User: The target is a LytTR family transcriptional regulator from Erysipelothrix sp., possibly just one domain of it. The site is mostly strands and loops, mixing acidic, basic and aromatic side chains. How can a helical minibinder satisfy those charges while covering the nonpolar surface between them?

Target sequence: MKINVIKDETMNEDEITVRVQKMTPEIQSWIEELNKTTLLGYRRGKAHHLDVNDCIFFETDDNGVYAHTHDAFYETKYKLYELESMLPSTFIRISKSGIVNMKQISALDQKLTSSRTVSFHNSPKIIYVSRKFYPLLKEKLAERSF

Starting binder, 72 residues: VSEEELRNFARQMRLNAREIERLRRRAAYFKRQAEESDDEDDEAQYRFYRRRLRYYKAKQRQYRKWYRRLRQ

The two are predicted to dock like this:
């Protein structure tokens, strides 16, 4: 694959335009890797580079802030407010202790025990949504095609 | 019972065990917060995660019972 770089000062900062003859699976994979956001998570004393798109939610307690994937969790060194500024716009605050990935939500449920909750595909994990944050979450889910 | 079916069952038990660990921590955290706070959301979260914890603990006990029978 030959790569030609052309400077174009009329483009927005942080914008890259890719011109191809046709979209191939190889080119698609390369573009996806370029857009990947990662962060460090720790599990059993080992550091892992986590693709945030594989994270379903983040939550905090007295011990720290944890990144959750469908079947595991990792300790992070970030505060929730730092994660809010780092994470893609598909992530939204859902309580004073939690942030959820809207792309990973399988259901938003208000009927269960009068609690507001979020569930995810291929995970037994359910996270509580506080009354304060529920209206915005509901609006964002209706507004976007997730 | 096939070897694949046993592996799938064991995997589910591990996922449940991890969720029990999370739920125990969440319930304990919100129990403390509710004792120190007038925030009604803290008590609601404690009750929610406590119920989920009980559900998964009972589910895991049932899974252990079935797993032992399938291995015989």
């Amino acid at each position: 694959m030959k790569i030609n770089v052309i400077k174009d000062e009329t483009m927005n900062e942080d914008e890259i335009t890719v011109r191809v003859q046709k979209m191939t699976p190889e080119i698609q994979s390369w573009i996806e890797e370029l857009n990947k956001t990662t962060l460090l998570g720790y599990r059993r004393g080992k550091a892992h580079h986590l693709d945030v798109n594989d994270c379903i939610f983040f939550e905090t307690d007295d011990n720290g802030v944890y990144a959750h994937t469908h079947d595991a969790f990792y300790e992070t060194k970030y505060k929730l407010y730092e994660l809010e500024s780092m994470l893609p716009s598909t992530f939204i605050r859902i309580s004073k202790s939690g942030i959820v990935n809207m792309k990973q939500i399988s259901a938003l449920d208000q009927k269960l025990t009068s609690s507001r909750t979020v569930s995810f595909h291929n995970s037994p994990k359910i996270i509580y949504v506080s009354r304060k944050f529920y209206p915005l979450l509901k609006e964002k889910l209706a507004e976007r095609s997730f | 019972v096939s070897e694949e079916e046993l592996r799938n069952f064991a995997r589910q038990m591990r996922l449940n065990a991890r969720e029990i660990e999370r739920l125990r921590r969440r319930a304990a955290y919100f129990k403390r917060q509710a004792e120190e706070s007038d925030d009604e959301d803290d008590e609601a979260q404690y009750r929610f995660y406590r119920r989920r914890l009980r559900y998964y603990k009972a589910k895991q006990r049932q899974y252990r019972k079935w797993y032992r029978r399938l291995r015989q």

Reply: It begins with two helices. The first lays arginines across the target's acidic Glu59, Asp61 and Asp62, while the second brings aromatic rings to the target's Ile126 and Tyr128. All structures and outcomes here are computed, with none measured by experiment. Each round makes substitutions in the incumbent, the best binder so far, and is judged against it.

User: What happens with Arg22 to Phe and Arg25 to His?

Reply: Predicted affinity is about the same, so the incumbent stays. Arg22 gives up packing on the target's Phe57 and His68, a salt bridge to Glu59 and a hydrogen bond to the Ile126 backbone. Arg25 loses its links to the target's Asp61 and Tyr66. The pose shifts and neither replacement finds a steady partner, so the contacts do not explain the tie.

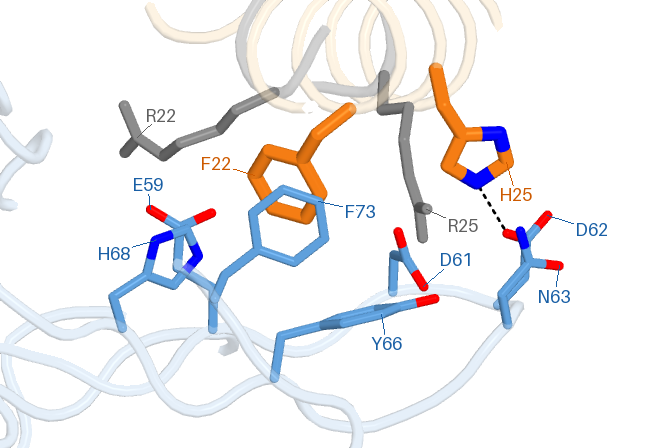
Arg22 to Phe and Arg25 to His near the target's Glu59, Asp61, Tyr66 and His68, with old side chains gray, new ones orange and target residues blue. Only one of the repeated predictions is pictured each time, with dashes for its possible hydrogen bonds; a bond that most other predictions lack is treated as absent in the text.

User: And Arg11 to Tyr, in the first helix?

Reply: The calculation shows no real preference, and the substitution is not kept. Arg11 has no steady contact, whereas the tyrosine hydrogen-bonds to the target's Asp71. One exposed hydrogen bond may gain little over bonding with water.

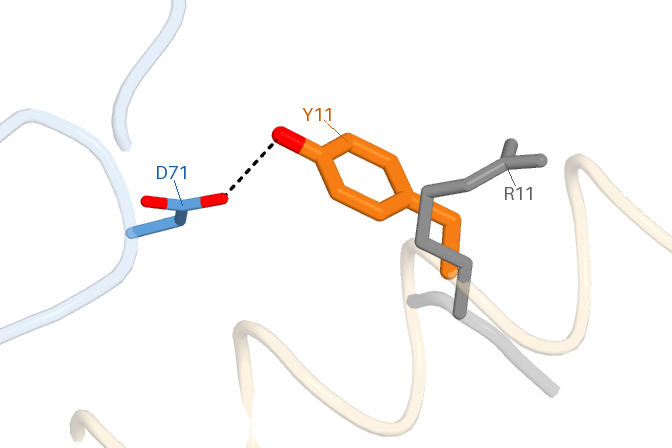
Arg11 to Tyr beside the target's Asp71.

User: What about Glu19 to Leu, Arg22 to Gln and Asp39 to Met?

Reply: The modelled interface deteriorates sharply. In the incumbent, Glu19 lies against the target's Lys125, Arg22 pairs with Glu59, and Asp39, in the binder's loop, pairs with Lys96. Removing three complementary charges may be too much, but the variant cannot be placed reliably, so its contacts are unknown.

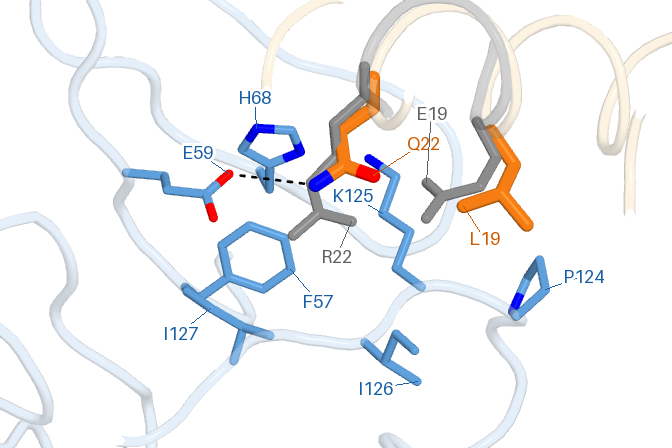
Arg22 to Gln and Glu19 to Leu near the target's Phe57, Glu59, His68 and Lys125.

User: Suppose we combine Leu15 to Gly, Glu19 to Arg and Gln45 to Leu.

Reply: That is predicted to impair binding. The original residues rest on the target's Asp71, Lys125 and Tyr128 respectively, and no trustworthy arrangement emerges for the variant. Glycine could loosen the helix and arginine could repel Lys125, though neither effect is isolated.

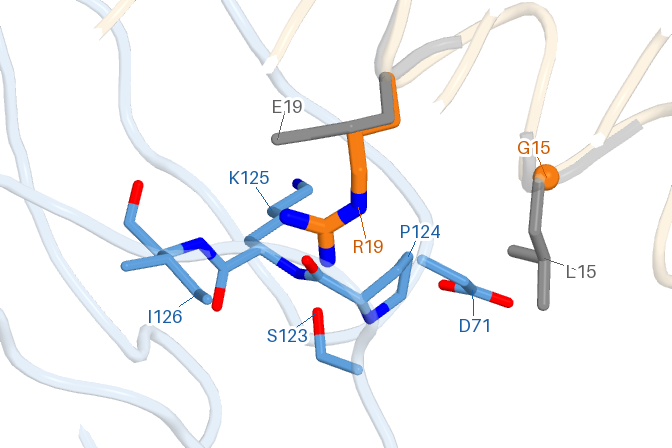
Glu19 to Arg and Leu15 to Gly, overlaid on the earlier pose, near the target's Asp71, Pro124 and Lys125.

User: How does Phe30 to Met fare?

Reply: Predicted affinity rises, making this the incumbent. Both side chains only graze the target's Ser97, but the binder's Arg25 now packs against the target's Asp61, and its Tyr29 against Thr60. Flexible methionine perhaps lets this end of the first helix settle more closely.

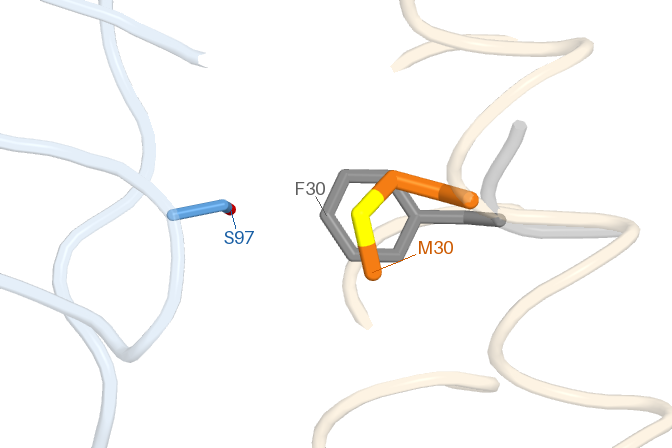
Phe30 to Met beside the target's Ser97.

User: One turn away, what does Arg26 to Leu do?

Reply: It is disfavored by the calculation. Arg26 forms a salt bridge with the target's Glu59 and hydrogen-bonds to Ser97 and the Thr60 backbone. Leucine keeps only the packing against Glu59. New contacts elsewhere apparently fail to make up for that polar network.

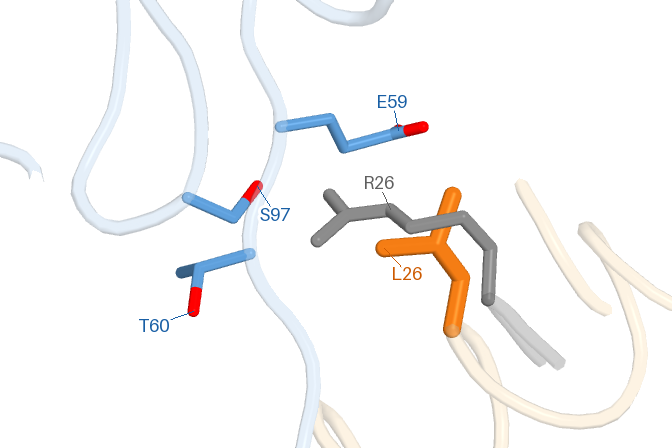
Arg26 to Leu among the target's Glu59, Thr60 and Ser97.

User: Next are Leu15 to Val and Arg18 to Leu.

Reply: The modelled interface improves, and both are carried forward. Arg18 hydrogen-bonds to the backbone of the target's Asp71 but sits near the like-charged Arg43. Leucine drops both the bond and the charge, and brushes the target's Ala72 and Phe73. Position 15 trades a faint contact with the target's Asp71 for one with Pro124. Relief of repulsion is plausible, although the two substitutions share the credit.

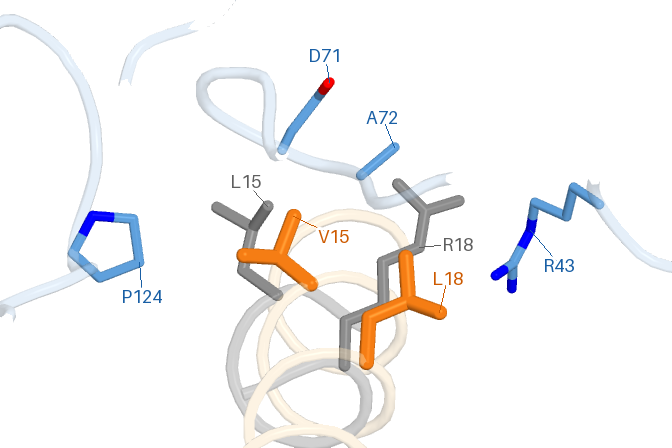
Arg18 to Leu and Leu15 to Val near the target's Arg43, Asp71, Ala72 and Pro124.

User: What follows from Arg11 to Ala, Tyr29 to Glu and Arg51 to Asn?

Reply: Predicted affinity falls steeply. Tyr29 covers the target's Thr60, Asp61 and Asp62. Glutamate hydrogen-bonds to the Asp62 backbone but brings a negative charge to that acidic loop, and the pose shifts. Since the two arginines make little or no contact, position 29 is the likeliest cause, though unproven.

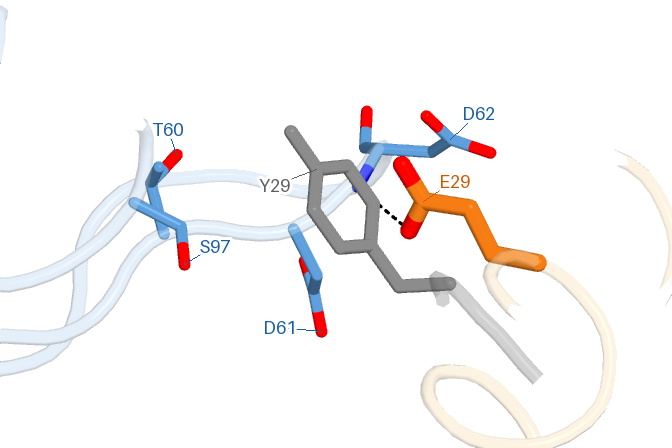
Tyr29 to Glu by the target's Thr60, Asp61 and Asp62.

User: And Asp42 to Glu, in the second helix?

Reply: The modelled interface is essentially unchanged, and Asp42 stays. Either acid forms a salt bridge with the target's Lys96, whose flexible side chain can probably accommodate both lengths.

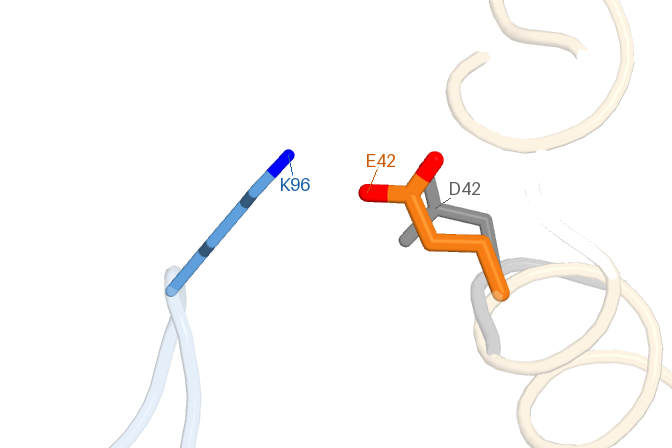
Asp42 to Glu beside the target's Lys96.

User: How about Arg11 to Tyr together with Glu21 to Ile and Tyr56 to Phe?

Reply: This set is favored by the calculation and becomes the incumbent. Tyr11 both hydrogen-bonds to and packs on the target's Asp71. Ile21 replaces a charged residue against the target's Phe73 ring, and Phe56 rests on Pro124, which the tyrosine only skims. Tyr11 alone makes no clear difference in the earlier round, so better nonpolar matching at 21 and 56 may be responsible, but the contributions cannot be separated.

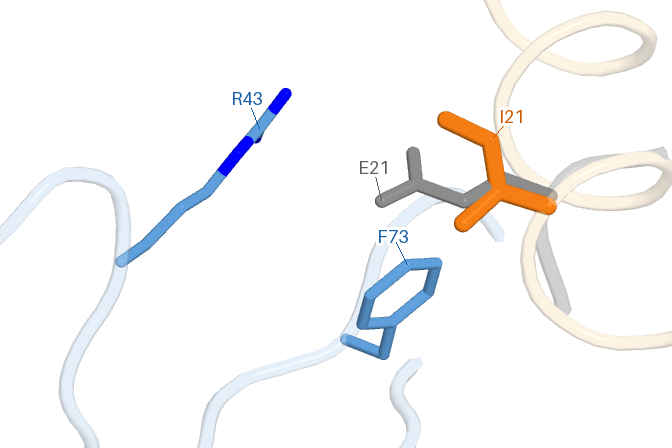
Glu21 to Ile near the target's Arg43 and Phe73.

User: What do Arg32 to Lys and Gln45 to His give?

Reply: Predicted affinity holds level, and neither is adopted. Lysine preserves the salt bridge to the target's Asp62, and histidine packs on Tyr128 as glutamine does. Each seems able to do its predecessor's job, with a few contacts gained or lost elsewhere.

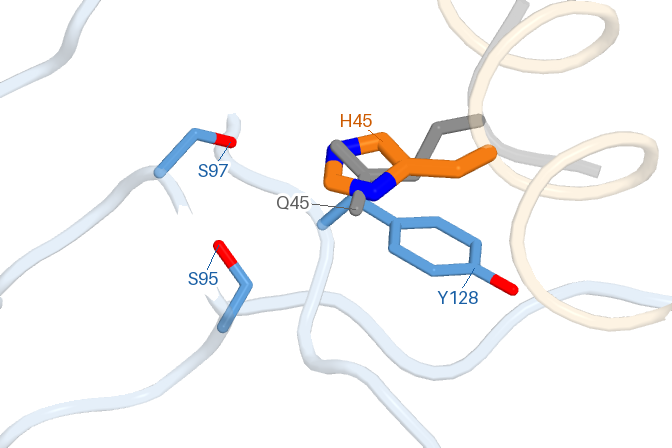
Gln45 to His near the target's Ser95, Ser97 and Tyr128.

User: Now take Ala44 to Lys, Gln45 to Leu and Tyr49 to Ile.

Reply: The calculation disfavors the trio. All three original residues pack around the target's Tyr128, and Tyr49 also hydrogen-bonds to its backbone. Leu45 keeps its packing, but Ile49 loses contact and Lys44 brings positive charge close to the target's Arg131. Lost coverage and repulsion could both contribute.

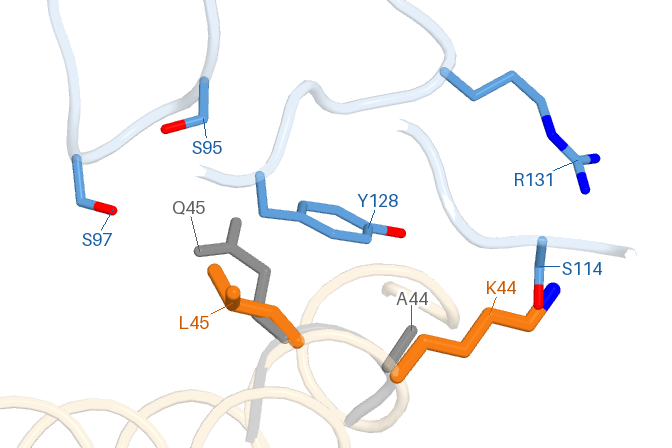
Gln45 to Leu and Ala44 to Lys near the target's Ser97, Tyr128 and Arg131.

User: Where the loop meets the second helix, what of Asp39 to Pro, Glu40 to Arg and Asp41 to Thr?

Reply: These are predicted to impair binding severely. Asp39 pairs with the target's Lys96, and Glu40 lightly touches Arg131. Asp41 does more, pairing with the target's Arg116, hydrogen-bonding to Tyr128 and the Arg131 backbone, and packing on Ser130. The pose shifts, and none of the replacements holds a contact. This basic patch appears to need acidic partners.

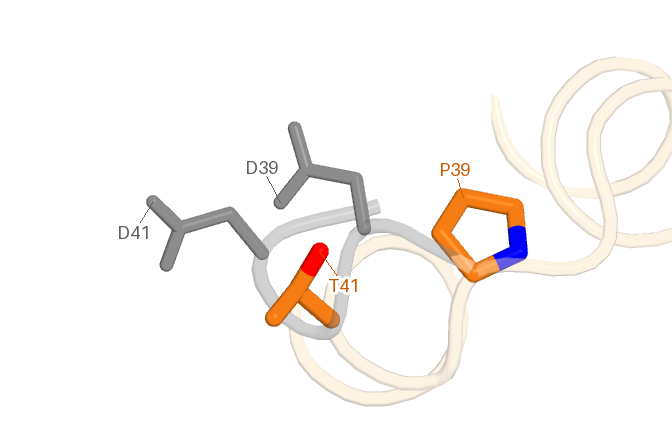
Asp41 to Thr and Asp39 to Pro, with the old binder overlaid on the new pose.

User: And Leu18 to Pro with Ala44 to Leu?

Reply: Predicted affinity falls. Leu18 packs on the target's Ala72 and Phe73, while proline only just reaches Phe73, and the binder's Tyr11 loses its hold on Asp71. Leu44 still meets the target's Tyr128. Proline lacks the backbone hydrogen a helix needs, so a distorted first helix is a reasonable suspect.

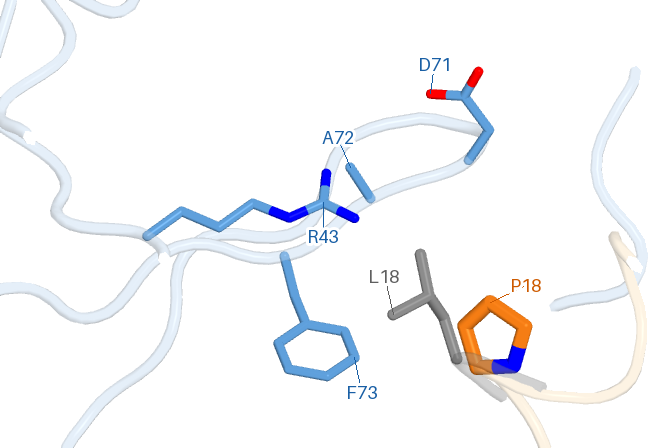
Leu18 to Pro near the target's Asp71, Ala72 and Phe73.

User: What about Arg22 to His and Ala44 to Tyr?

Reply: The modelled interface deteriorates. His22 hydrogen-bonds to the target's Glu59 and packs on His68 and Phe73, but lacks arginine's salt bridge and its reach to Phe57 and the Ile126 backbone. Tyr44 keeps contact with the target's Tyr128. Either substitution could be responsible, especially as the earlier variant with Phe22 shows no net loss.

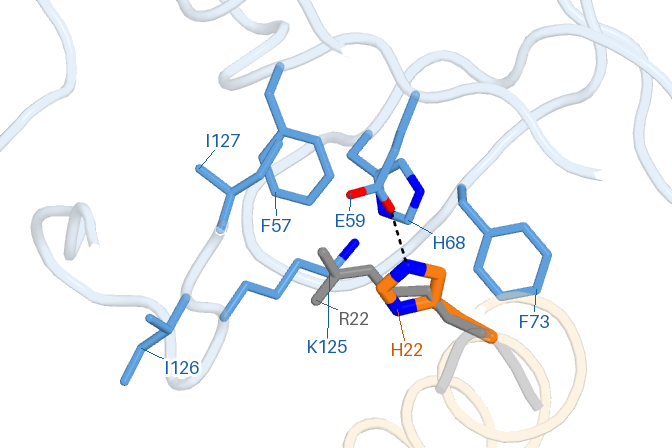
Arg22 to His among the target's Phe57, Glu59, His68, Phe73 and Ile126.

User: How do Arg22 to Lys, Asp39 to Gly and Glu40 to Leu compare?

Reply: They are strongly disfavored by the calculation. The binder adopts a different pose, in which none of the three has a steady partner. Lysine retains the charge but not arginine's flat, hydrogen-bonding tip, and two acids facing the target's Lys96 and Arg131 disappear. The blame cannot be assigned to one position.

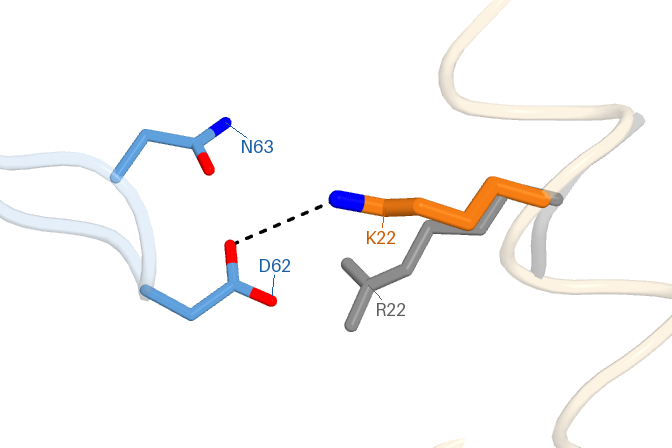
Arg22 to Lys, with the old binder overlaid on the new pose, near the target's Asp62 and Asn63.

User: What does Arg26 to His do?

Reply: It is predicted to impair binding. Histidine keeps the packing on the target's Glu59 and the hydrogen bonds to Thr60 and Ser97, but not the salt bridge. Leucine loses that bridge too, which suggests that the positive charge matters here.

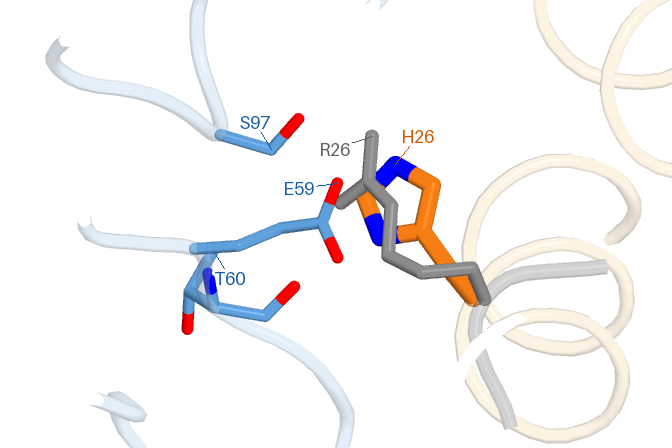
Arg26 to His among the target's Glu59, Thr60 and Ser97.

User: And Arg64 to Lys?

Reply: The calculation hardly distinguishes them, so Arg64 stays. Neither side chain makes steady contact from this part of the second helix, and the charge is conserved.

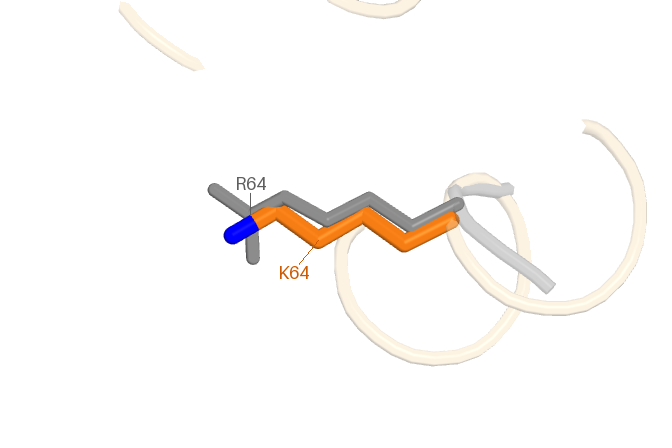
Arg64 to Lys, with no target residue close enough to draw.

User: Which design comes out best, and what does this target want?

Reply: The best carries Tyr11, Val15, Leu18, Ile21, Met30 and Phe56. Its modelled interface is confident and much better than that of the start.

Final binder: VSEEELRNFAYQMRVNALEIIRLRRRAAYMKRQAEESDDEDDEAQYRFYRRRLRYFKAKQRQYRKWYRRLRQ

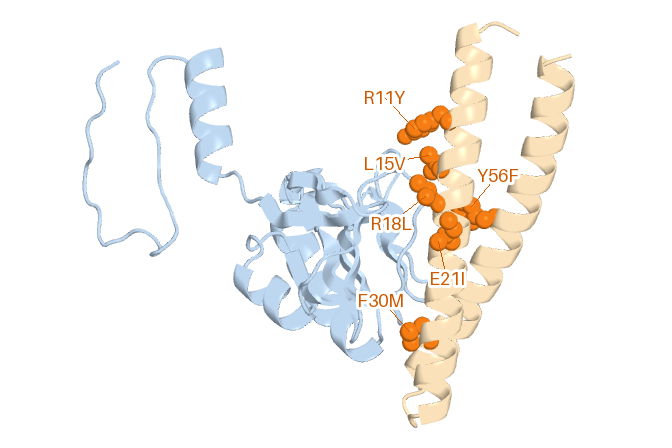
The final complex, with the target pale blue, the binder pale orange and side chains that differ from the start as orange spheres.

The predictions favor charges matched patch by patch. The clearest case is the binder's Arg26 against the target's Glu59. Arg22 also pairs there, though the evidence for needing it is mixed, and either arginine or lysine at 32 serves the target's Asp62. Acids around binder positions 39 to 42 suit the target's Lys96, Arg116 and Arg131.

Between the charges, the favored design puts Leu18 and Ile21 on the target's Phe73, and Val15 and Phe56 on Pro124, all introduced in combinations. Its Tyr29 covers the target's acidic loop, with flexible Met30 alongside, while Phe48 and Tyr49 cover the target's Tyr128.

The calculations argue against losing the charge at 26 or stripping the acidic cluster. Less directly, they caution against an acid at 29, positive charge facing the target's Arg43 or Arg131, and proline or glycine within the first helix.